Engineer: The target is a UspA domain-containing protein from Catellatospora chokoriensis, and the site is a mostly helical surface of aromatic and aliphatic side chains bordered by arginines. The binder is an 84-residue minibinder.

Target sequence: MRGLRWKQCEQPVTALRRAAWHGYLAVIAGLAPALRDVSTPDEQVTAEFAALGAHLHVHAGLWGEDGLRLVAVAARADAMFVAGDRTGSMVLTRALARRLFILSRSTPTRSQGGEDRPRPSGAAG

Starting binder: MKRESFEELLEKLKKLLSKEFPDYAEEFDKIFSKFESKRASIKSLVEFFDDIYEIMENEEDQDDEFLEILPTLFEMLFDYMSKN

Predicted structure:
Amino acid sequence: MRGLRWKQCEQPVTALRRAAWHGYLAVIAGLAPALRDVSTPDEQVTAEFAALGAHLHVHAGLWGEDGLRLVAVAARADAMFVAGDRTGSMVLTRALARRLFILSRSTPTRSQGGEDRPRPSGAAG
Amino acid sequence: MKRESFEELLEKLKKLLSKEFPDYAEEFDKIFSKFESKRASIKSLVEFFDDIYEIMENEEDQDDEFLEILPTLFEMLFDYMSKN
Repeated sequence: MRGLRWKQCEQPVTALRRAAWHGYLAVIAGLAPALRDVSTPDEQVTAEFAALGAHLHVHAGLWGEDGLRLVAVAARADAMFVAGDRTGSMVLTRALARRLFILSRSTPTRSQGGEDRPRPSGAAG
Repeated sequence: MKRESFEELLEKLKKLLSKEFPDYAEEFDKIFSKFESKRASIKSLVEFFDDIYEIMENEEDQDDEFLEILPTLFEMLFDYMSKN
């Protein structure tokens, strides 16, 4: 890689967590309140979704498979809003917030949580 | 919700953070005092949560209960602020 200013790239784990944290704040401070308040102009909600989508897209590579899912969930919540399904949009938006919060606290993990194999069975016991 | 006041939610948040991160109880006292000295607003609440996050960023061990309760309190505080 070329001459990145290393002093700005302190730790990859920190960048991953902070990006998720800022996404979380964007949802709970901006998008979710805008969706909840039915008096909010549609253009404002659309702008909140656009800003969130841009943030998630820029940082999706930091989160691996989770990043792709976050982008997709945000896009679906946006589409549900455009279609007039505010309840569905809000459900997905709340789910998105909680996943971003978890990512902001997580260590880098292997996305095999559905495996249910907590240990290797290396010994013939 | 349960008719909890904004101050009651803040107190719950402070107790939760100080219990989970006892080594940082004094830092949390400072962060809460700083926020309470300001005019409450969405901007000041975001800055307050950022200050909290910077403390938590240095810590790794959070159980599932903490990871459920903390964002609930954050969201309730923003919901309260958005309605008022």

How do they meet?

Analyst: Every structure and binding outcome here is a computed prediction, not a measurement. Binder helix 3 lies against target Trp21, the following loop reaches target Arg17 and Arg105, and helix 4 covers target Tyr24 and Phe101. Each variant is built on the incumbent, the best design so far, and compared with it.

Engineer: What does P71F do in helix 4?

Analyst: Predicted binding is stronger, and this variant becomes the incumbent. Binder Pro71 touches target Tyr24, Arg98 and Phe101. Phenylalanine keeps those neighbours and adds target Ala97, though a backbone hydrogen bond to Tyr24 goes. The ring probably fills this aromatic patch better, but the pose also shifts, so the gain may not be purely local.

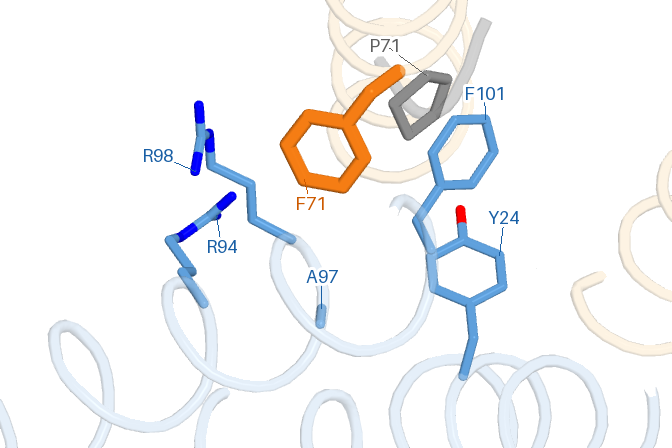
P71F, with the old side chain gray, the new one orange, and target Tyr24, Ala97, Arg98 and Phe101 blue. In every panel, a dashed line is a polar contact in that particular model; some don't hold up in repeat predictions, and the text doesn't count them.

Engineer: And E57V, in helix 3?

Analyst: Computed binding goes down. Binder Glu57 rests against target Arg18 and forms a salt bridge with it, whereas valine offers only a backbone hydrogen bond to target Arg17. Binder Glu54 picks up a bridge to Arg18, apparently without making up the loss.

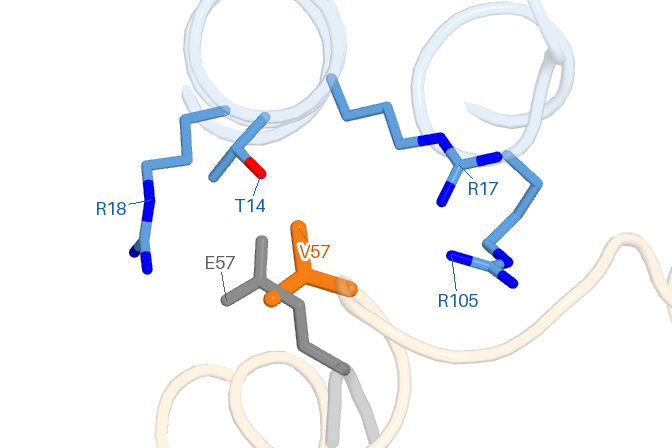
E57V beside target Arg17 and Arg18.

Engineer: What about its neighbour, M56I?

Analyst: The modelled interaction gets much weaker. Both residues touch target Arg105 and hydrogen-bond to it through the backbone, so the direct contacts don't explain the drop. Binder Glu60 loses its backbone bond to that arginine, hinting that branched isoleucine disturbs the adjoining loop.

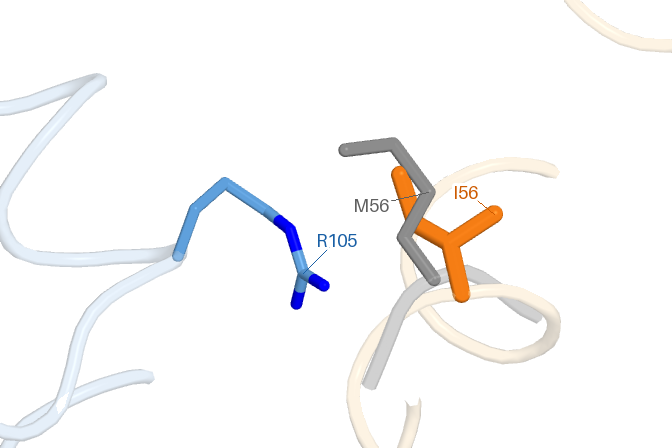
M56I near target Arg105, with the old binder laid onto the new pose.

Engineer: How does F78M fare in helix 4?

Analyst: Predicted binding is about the same, so the incumbent stays. Binder Phe78 spans target Ile28, Ala32 and Pro33, while methionine reaches only Ile28. The outer contacts seem to contribute little.

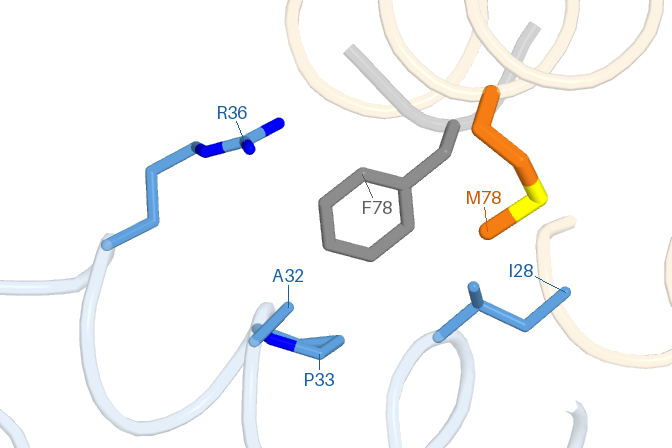
F78M with target Ile28, Ala32 and Pro33.

Engineer: What happens with F71T?

Analyst: It is a far poorer predicted binder. Threonine hydrogen-bonds to target Tyr24 and still meets Arg98 and Phe101, but gives up the ring's packing against Tyr24 and Ala97. A small polar group appears to be no replacement for that broad nonpolar surface.

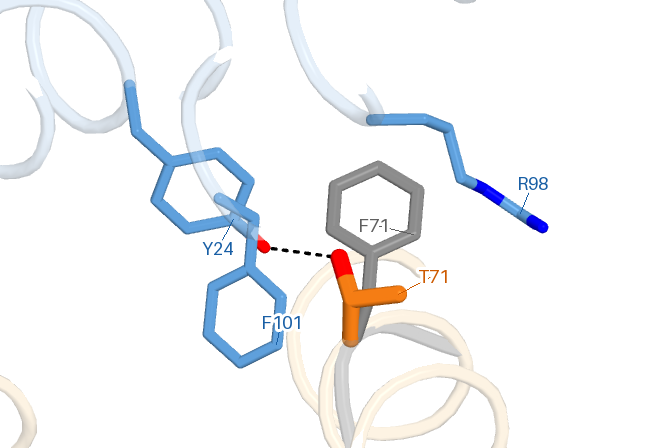
F71T among target Tyr24, Arg98 and Phe101, with the old binder overlaid on the new pose.

Engineer: And M56Q together with D61W?

Analyst: Computed binding falls sharply. Glutamine hydrogen-bonds to target Arg105 but lacks methionine's packing. In the binder loop, Asp61 has salt bridges to target Arg17 and Arg105, while tryptophan only grazes Arg105. Binder Glu60 and Gln62 also lose their bonds to it. A loosened hold on these arginines is the likely cause, though the substitutions can't be separated.

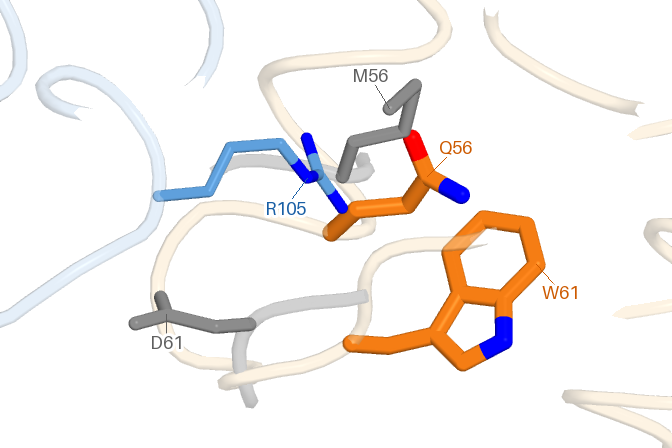
M56Q and D61W around target Arg105, with the old binder overlaid on the new pose.

Engineer: What about V46F with F71E?

Analyst: Predicted binding is much weaker, and the pose shifts. In helix 3, binder Phe46 keeps valine's contacts with target Leu25 and Ala29 but loses Ile28. Binder Glu71 gains a salt bridge to target Arg98 while leaving Tyr24 and Ala97. The new charge pair seemingly cannot offset the combined losses.

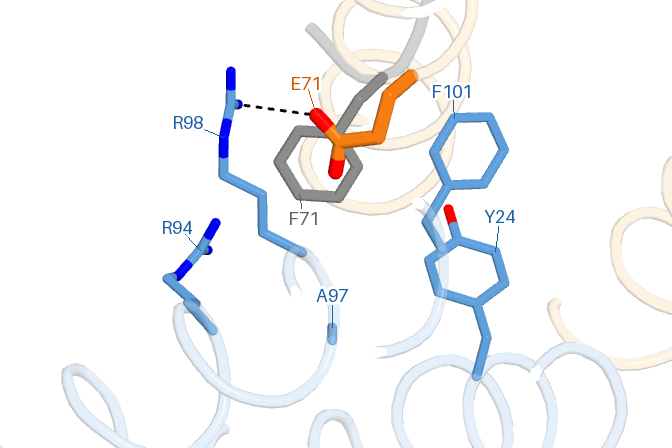
F71E with target Tyr24, Ala97, Arg98 and Phe101.

Engineer: How does F74I do in helix 4?

Analyst: The modelled interaction gets weaker. Binder Phe74 contacts target Tyr24 and Phe101, and isoleucine trades Phe101 for Trp21. Binder Tyr53 also loses packing against target Ser104 and Arg105. A flat ring probably suits this aromatic cluster better than a short branched chain.

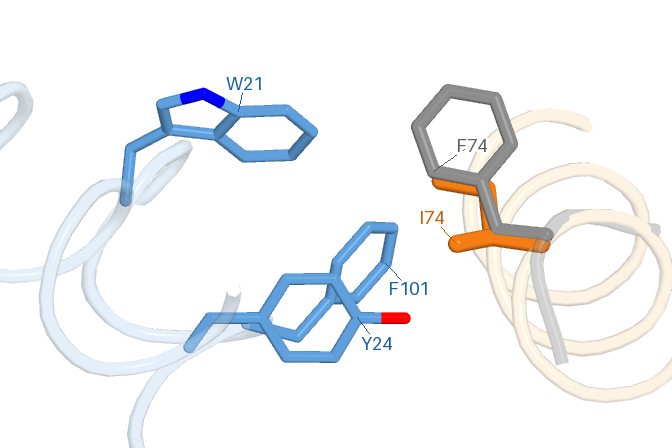
F74I among target Trp21, Tyr24 and Phe101, with the old binder overlaid on the new pose.

Engineer: And V46L plus E59W?

Analyst: That is a much poorer predicted binder. Leucine keeps target Ile28 and Ala29 but loses Leu25. In the loop, binder Trp59 retains the backbone bond to target Arg105 and adds another to Arg17, while binder Glu60 loses its bond to Arg105. Removing an acid near arginines may hurt, but either substitution could be responsible.

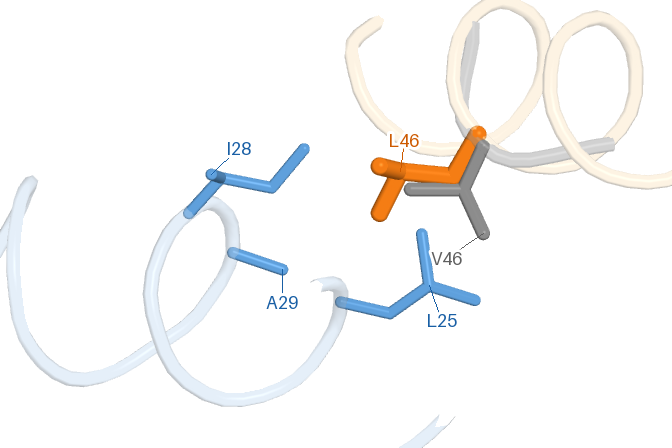
V46L beside target Leu25, Ile28 and Ala29, with the old binder overlaid on the new pose.

Engineer: What does Y53W do in helix 3?

Analyst: Computed binding goes down. Binder Tyr53 lies against target Trp21, Ser104 and Arg105 and hydrogen-bonds to the Ser104 backbone. Tryptophan still bonds to Ser104, though no longer to its backbone, and exchanges Arg105 for target Arg17 and Arg18. Tyrosine's particular fit seems to matter more than extra bulk.

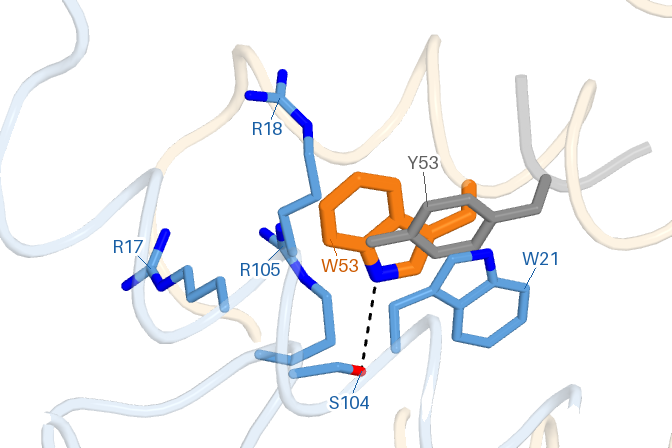
Y53W with target Arg17, Arg18, Trp21, Ser104 and Arg105.

Engineer: What about E27K with E75M?

Analyst: The modelled interaction gets stronger, and both substitutions enter the incumbent. Binder position 27, in helix 2, has no lasting target contact either way. In helix 4, binder Glu75 gives up a salt bridge to target Arg94, and methionine settles against target Tyr24 and Ile28. Covering that nonpolar surface is a plausible explanation, although neither change is tested alone.

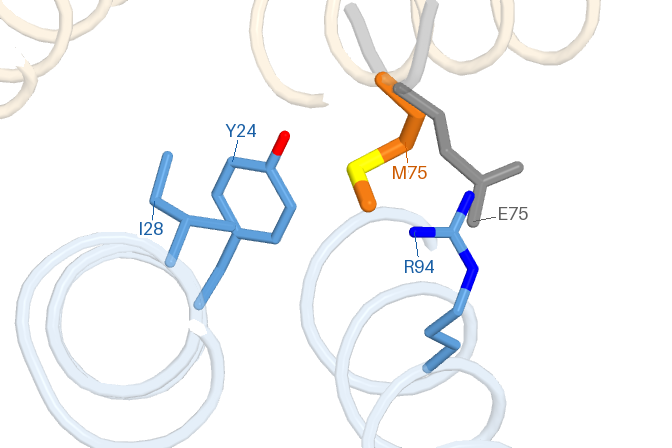
E75M with target Tyr24, Ile28 and Arg94.

Engineer: And I42R with D79E?

Analyst: Predicted binding is far weaker. In helix 3, arginine keeps isoleucine's contact with target Ala29, bonds to its backbone and reaches Pro33. In helix 4, glutamate preserves aspartate's salt bridges to target Arg36 and Arg94. Those contacts don't explain the drop, but elsewhere binder Met75 loses target Tyr24 and binder Glu59 loses its bond to target Arg105.

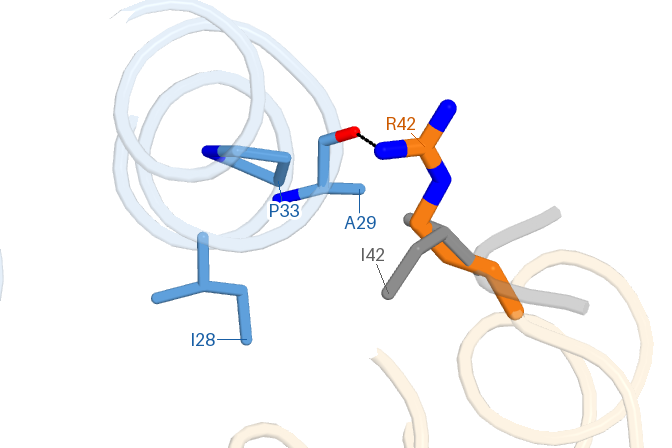
I42R near target Ile28, Ala29 and Pro33.

Engineer: How does D50N fare in helix 3?

Analyst: Computed binding is essentially unchanged, and the incumbent keeps Asp50. Asparagine preserves the hydrogen bond to target Trp21 while dropping contact with Leu25, suggesting that the negative charge is dispensable here.

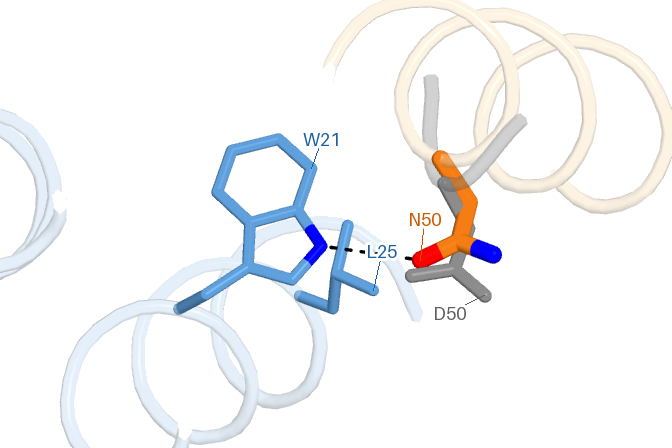
D50N beside target Trp21 and Leu25.

Engineer: What happens when Y53W comes with L70A?

Analyst: The variant is a far poorer predicted binder. Tryptophan again swaps target Arg105 for Arg17 and Arg18, now with no hydrogen bond to Ser104. In helix 4, alanine still touches target Phe101 but offers less surface than leucine. That may add to the cost, though L70A is not isolated.

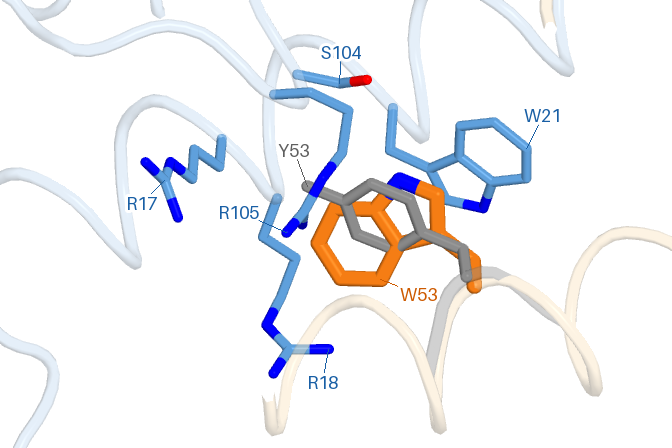
Y53W among target Arg17, Arg18, Trp21, Ser104 and Arg105.

Engineer: And I42K plus Q62R?

Analyst: The modelled interaction gets much weaker. Lysine, like arginine before it, adds a bond to the backbone of target Ala29 and a contact with Pro33. In the loop, binder Gln62 hydrogen-bonds to target Arg105, which its replacement hardly reaches. Repulsion between the arginines is plausible, but I42K may share the blame.

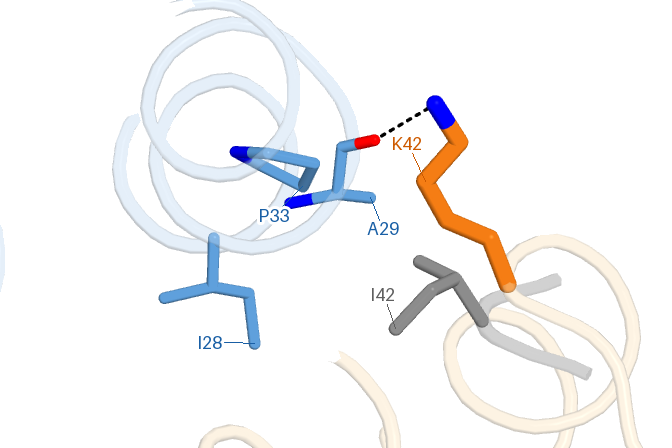
I42K near target Ile28, Ala29 and Pro33.

Engineer: What does F49L do in helix 3?

Analyst: Predicted binding is weaker. Both side chains meet target Trp21, but binder Tyr53 loses contact with target Arg105. Phenylalanine may cover the tryptophan better and help seat the helix.

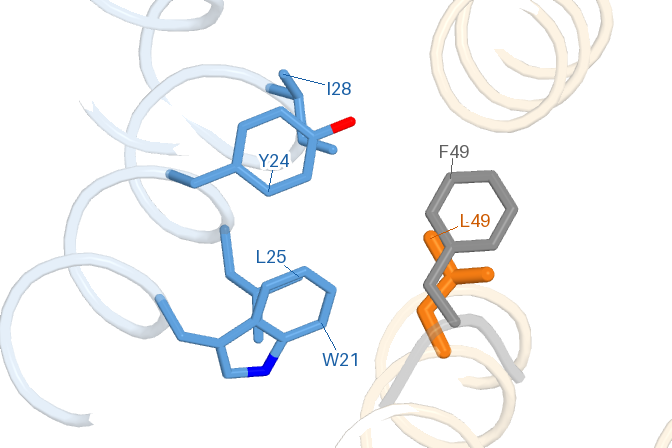
F49L with target Trp21, Tyr24, Leu25 and Ile28.

Engineer: What about E68T with F71L, both in helix 4?

Analyst: Computed binding goes down steeply. Binder Glu68 forms a salt bridge to target Arg98, whereas threonine makes no persistent contact. Binder Leu71 keeps target Arg98 and Phe101 but misses Tyr24 and Ala97. Lost charge pairing and reduced coverage could both contribute.

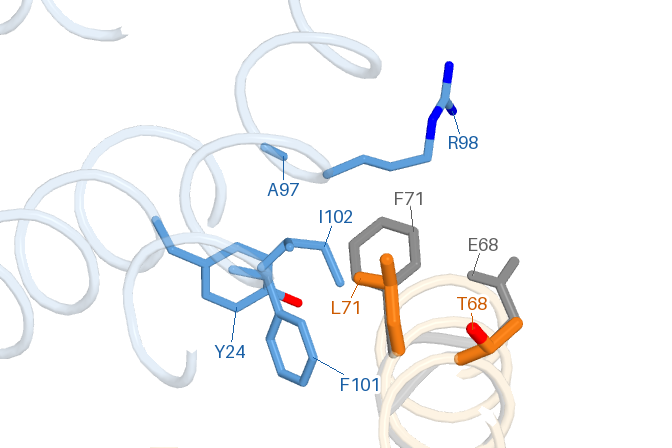
E68T and F71L with target Tyr24, Ala97, Arg98 and Phe101.

Engineer: And S44T, in helix 3?

Analyst: Predicted binding holds about level, so the incumbent stays. Neither residue consistently touches the target, which probably explains why an added methyl group matters so little.

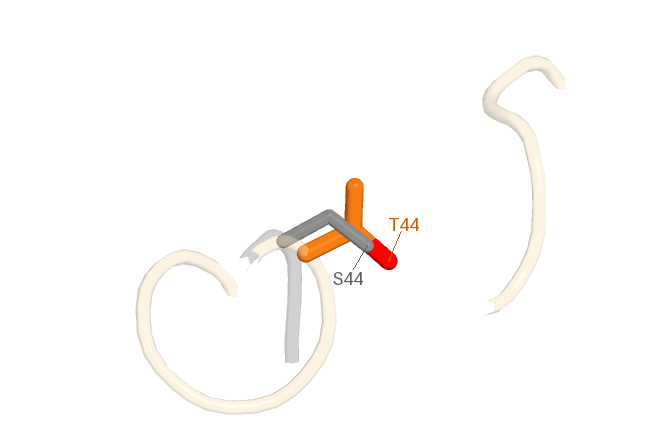
S44T, with no target residue close enough to draw.

Engineer: How does V46F do alone?

Analyst: It is a poorer predicted binder. In this incumbent, Val46 touches target Leu25 and Ala29, and phenylalanine keeps only Ala29. Leucine also loses a contact here, so the spot seems to suit a compact side chain.

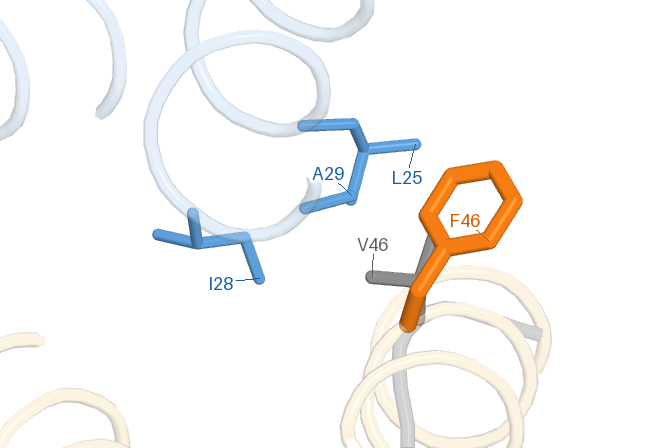
V46F beside target Leu25, Ile28 and Ala29.

Engineer: Which design is best overall?

Analyst: The incumbent carrying E27K, P71F and E75M is a better predicted binder than the start, and its interface is modelled with confidence.

Final binder: MKRESFEELLEKLKKLLSKEFPDYAEKFDKIFSKFESKRASIKSLVEFFDDIYEIMENEEDQDDEFLEILFTLFMMLFDYMSKN

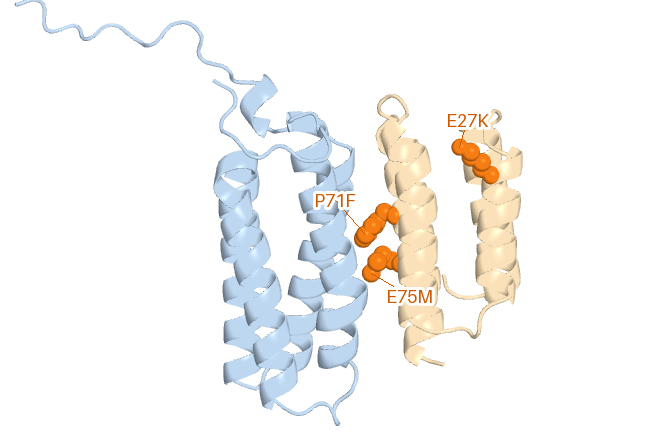
The final complex, with the target pale blue, the binder pale orange, and the E27K, P71F and E75M side chains as orange spheres.

Engineer: So what does this target want from a binder?

Analyst: The predictions favor an aromatic centre: binder Phe71 and Phe74 against target Tyr24 and Phe101, and binder Phe49 and Tyr53 against target Trp21. Around it, they favor compact Val46, unbranched Met56 and probably nonpolar Met75 on the binder. Toward the target's arginines, they favor acidic Glu57 and, on evidence from paired substitutions, acidic Asp61 and Glu68 and polar Gln62. S44T, D50N and F78M are tolerated.

The predictions argue against shrinking the central rings, enlarging binder positions 46 or 53, or putting isoleucine at 56. Less certainly, they disfavor tryptophan in the loop and positive charge at 42 or 62.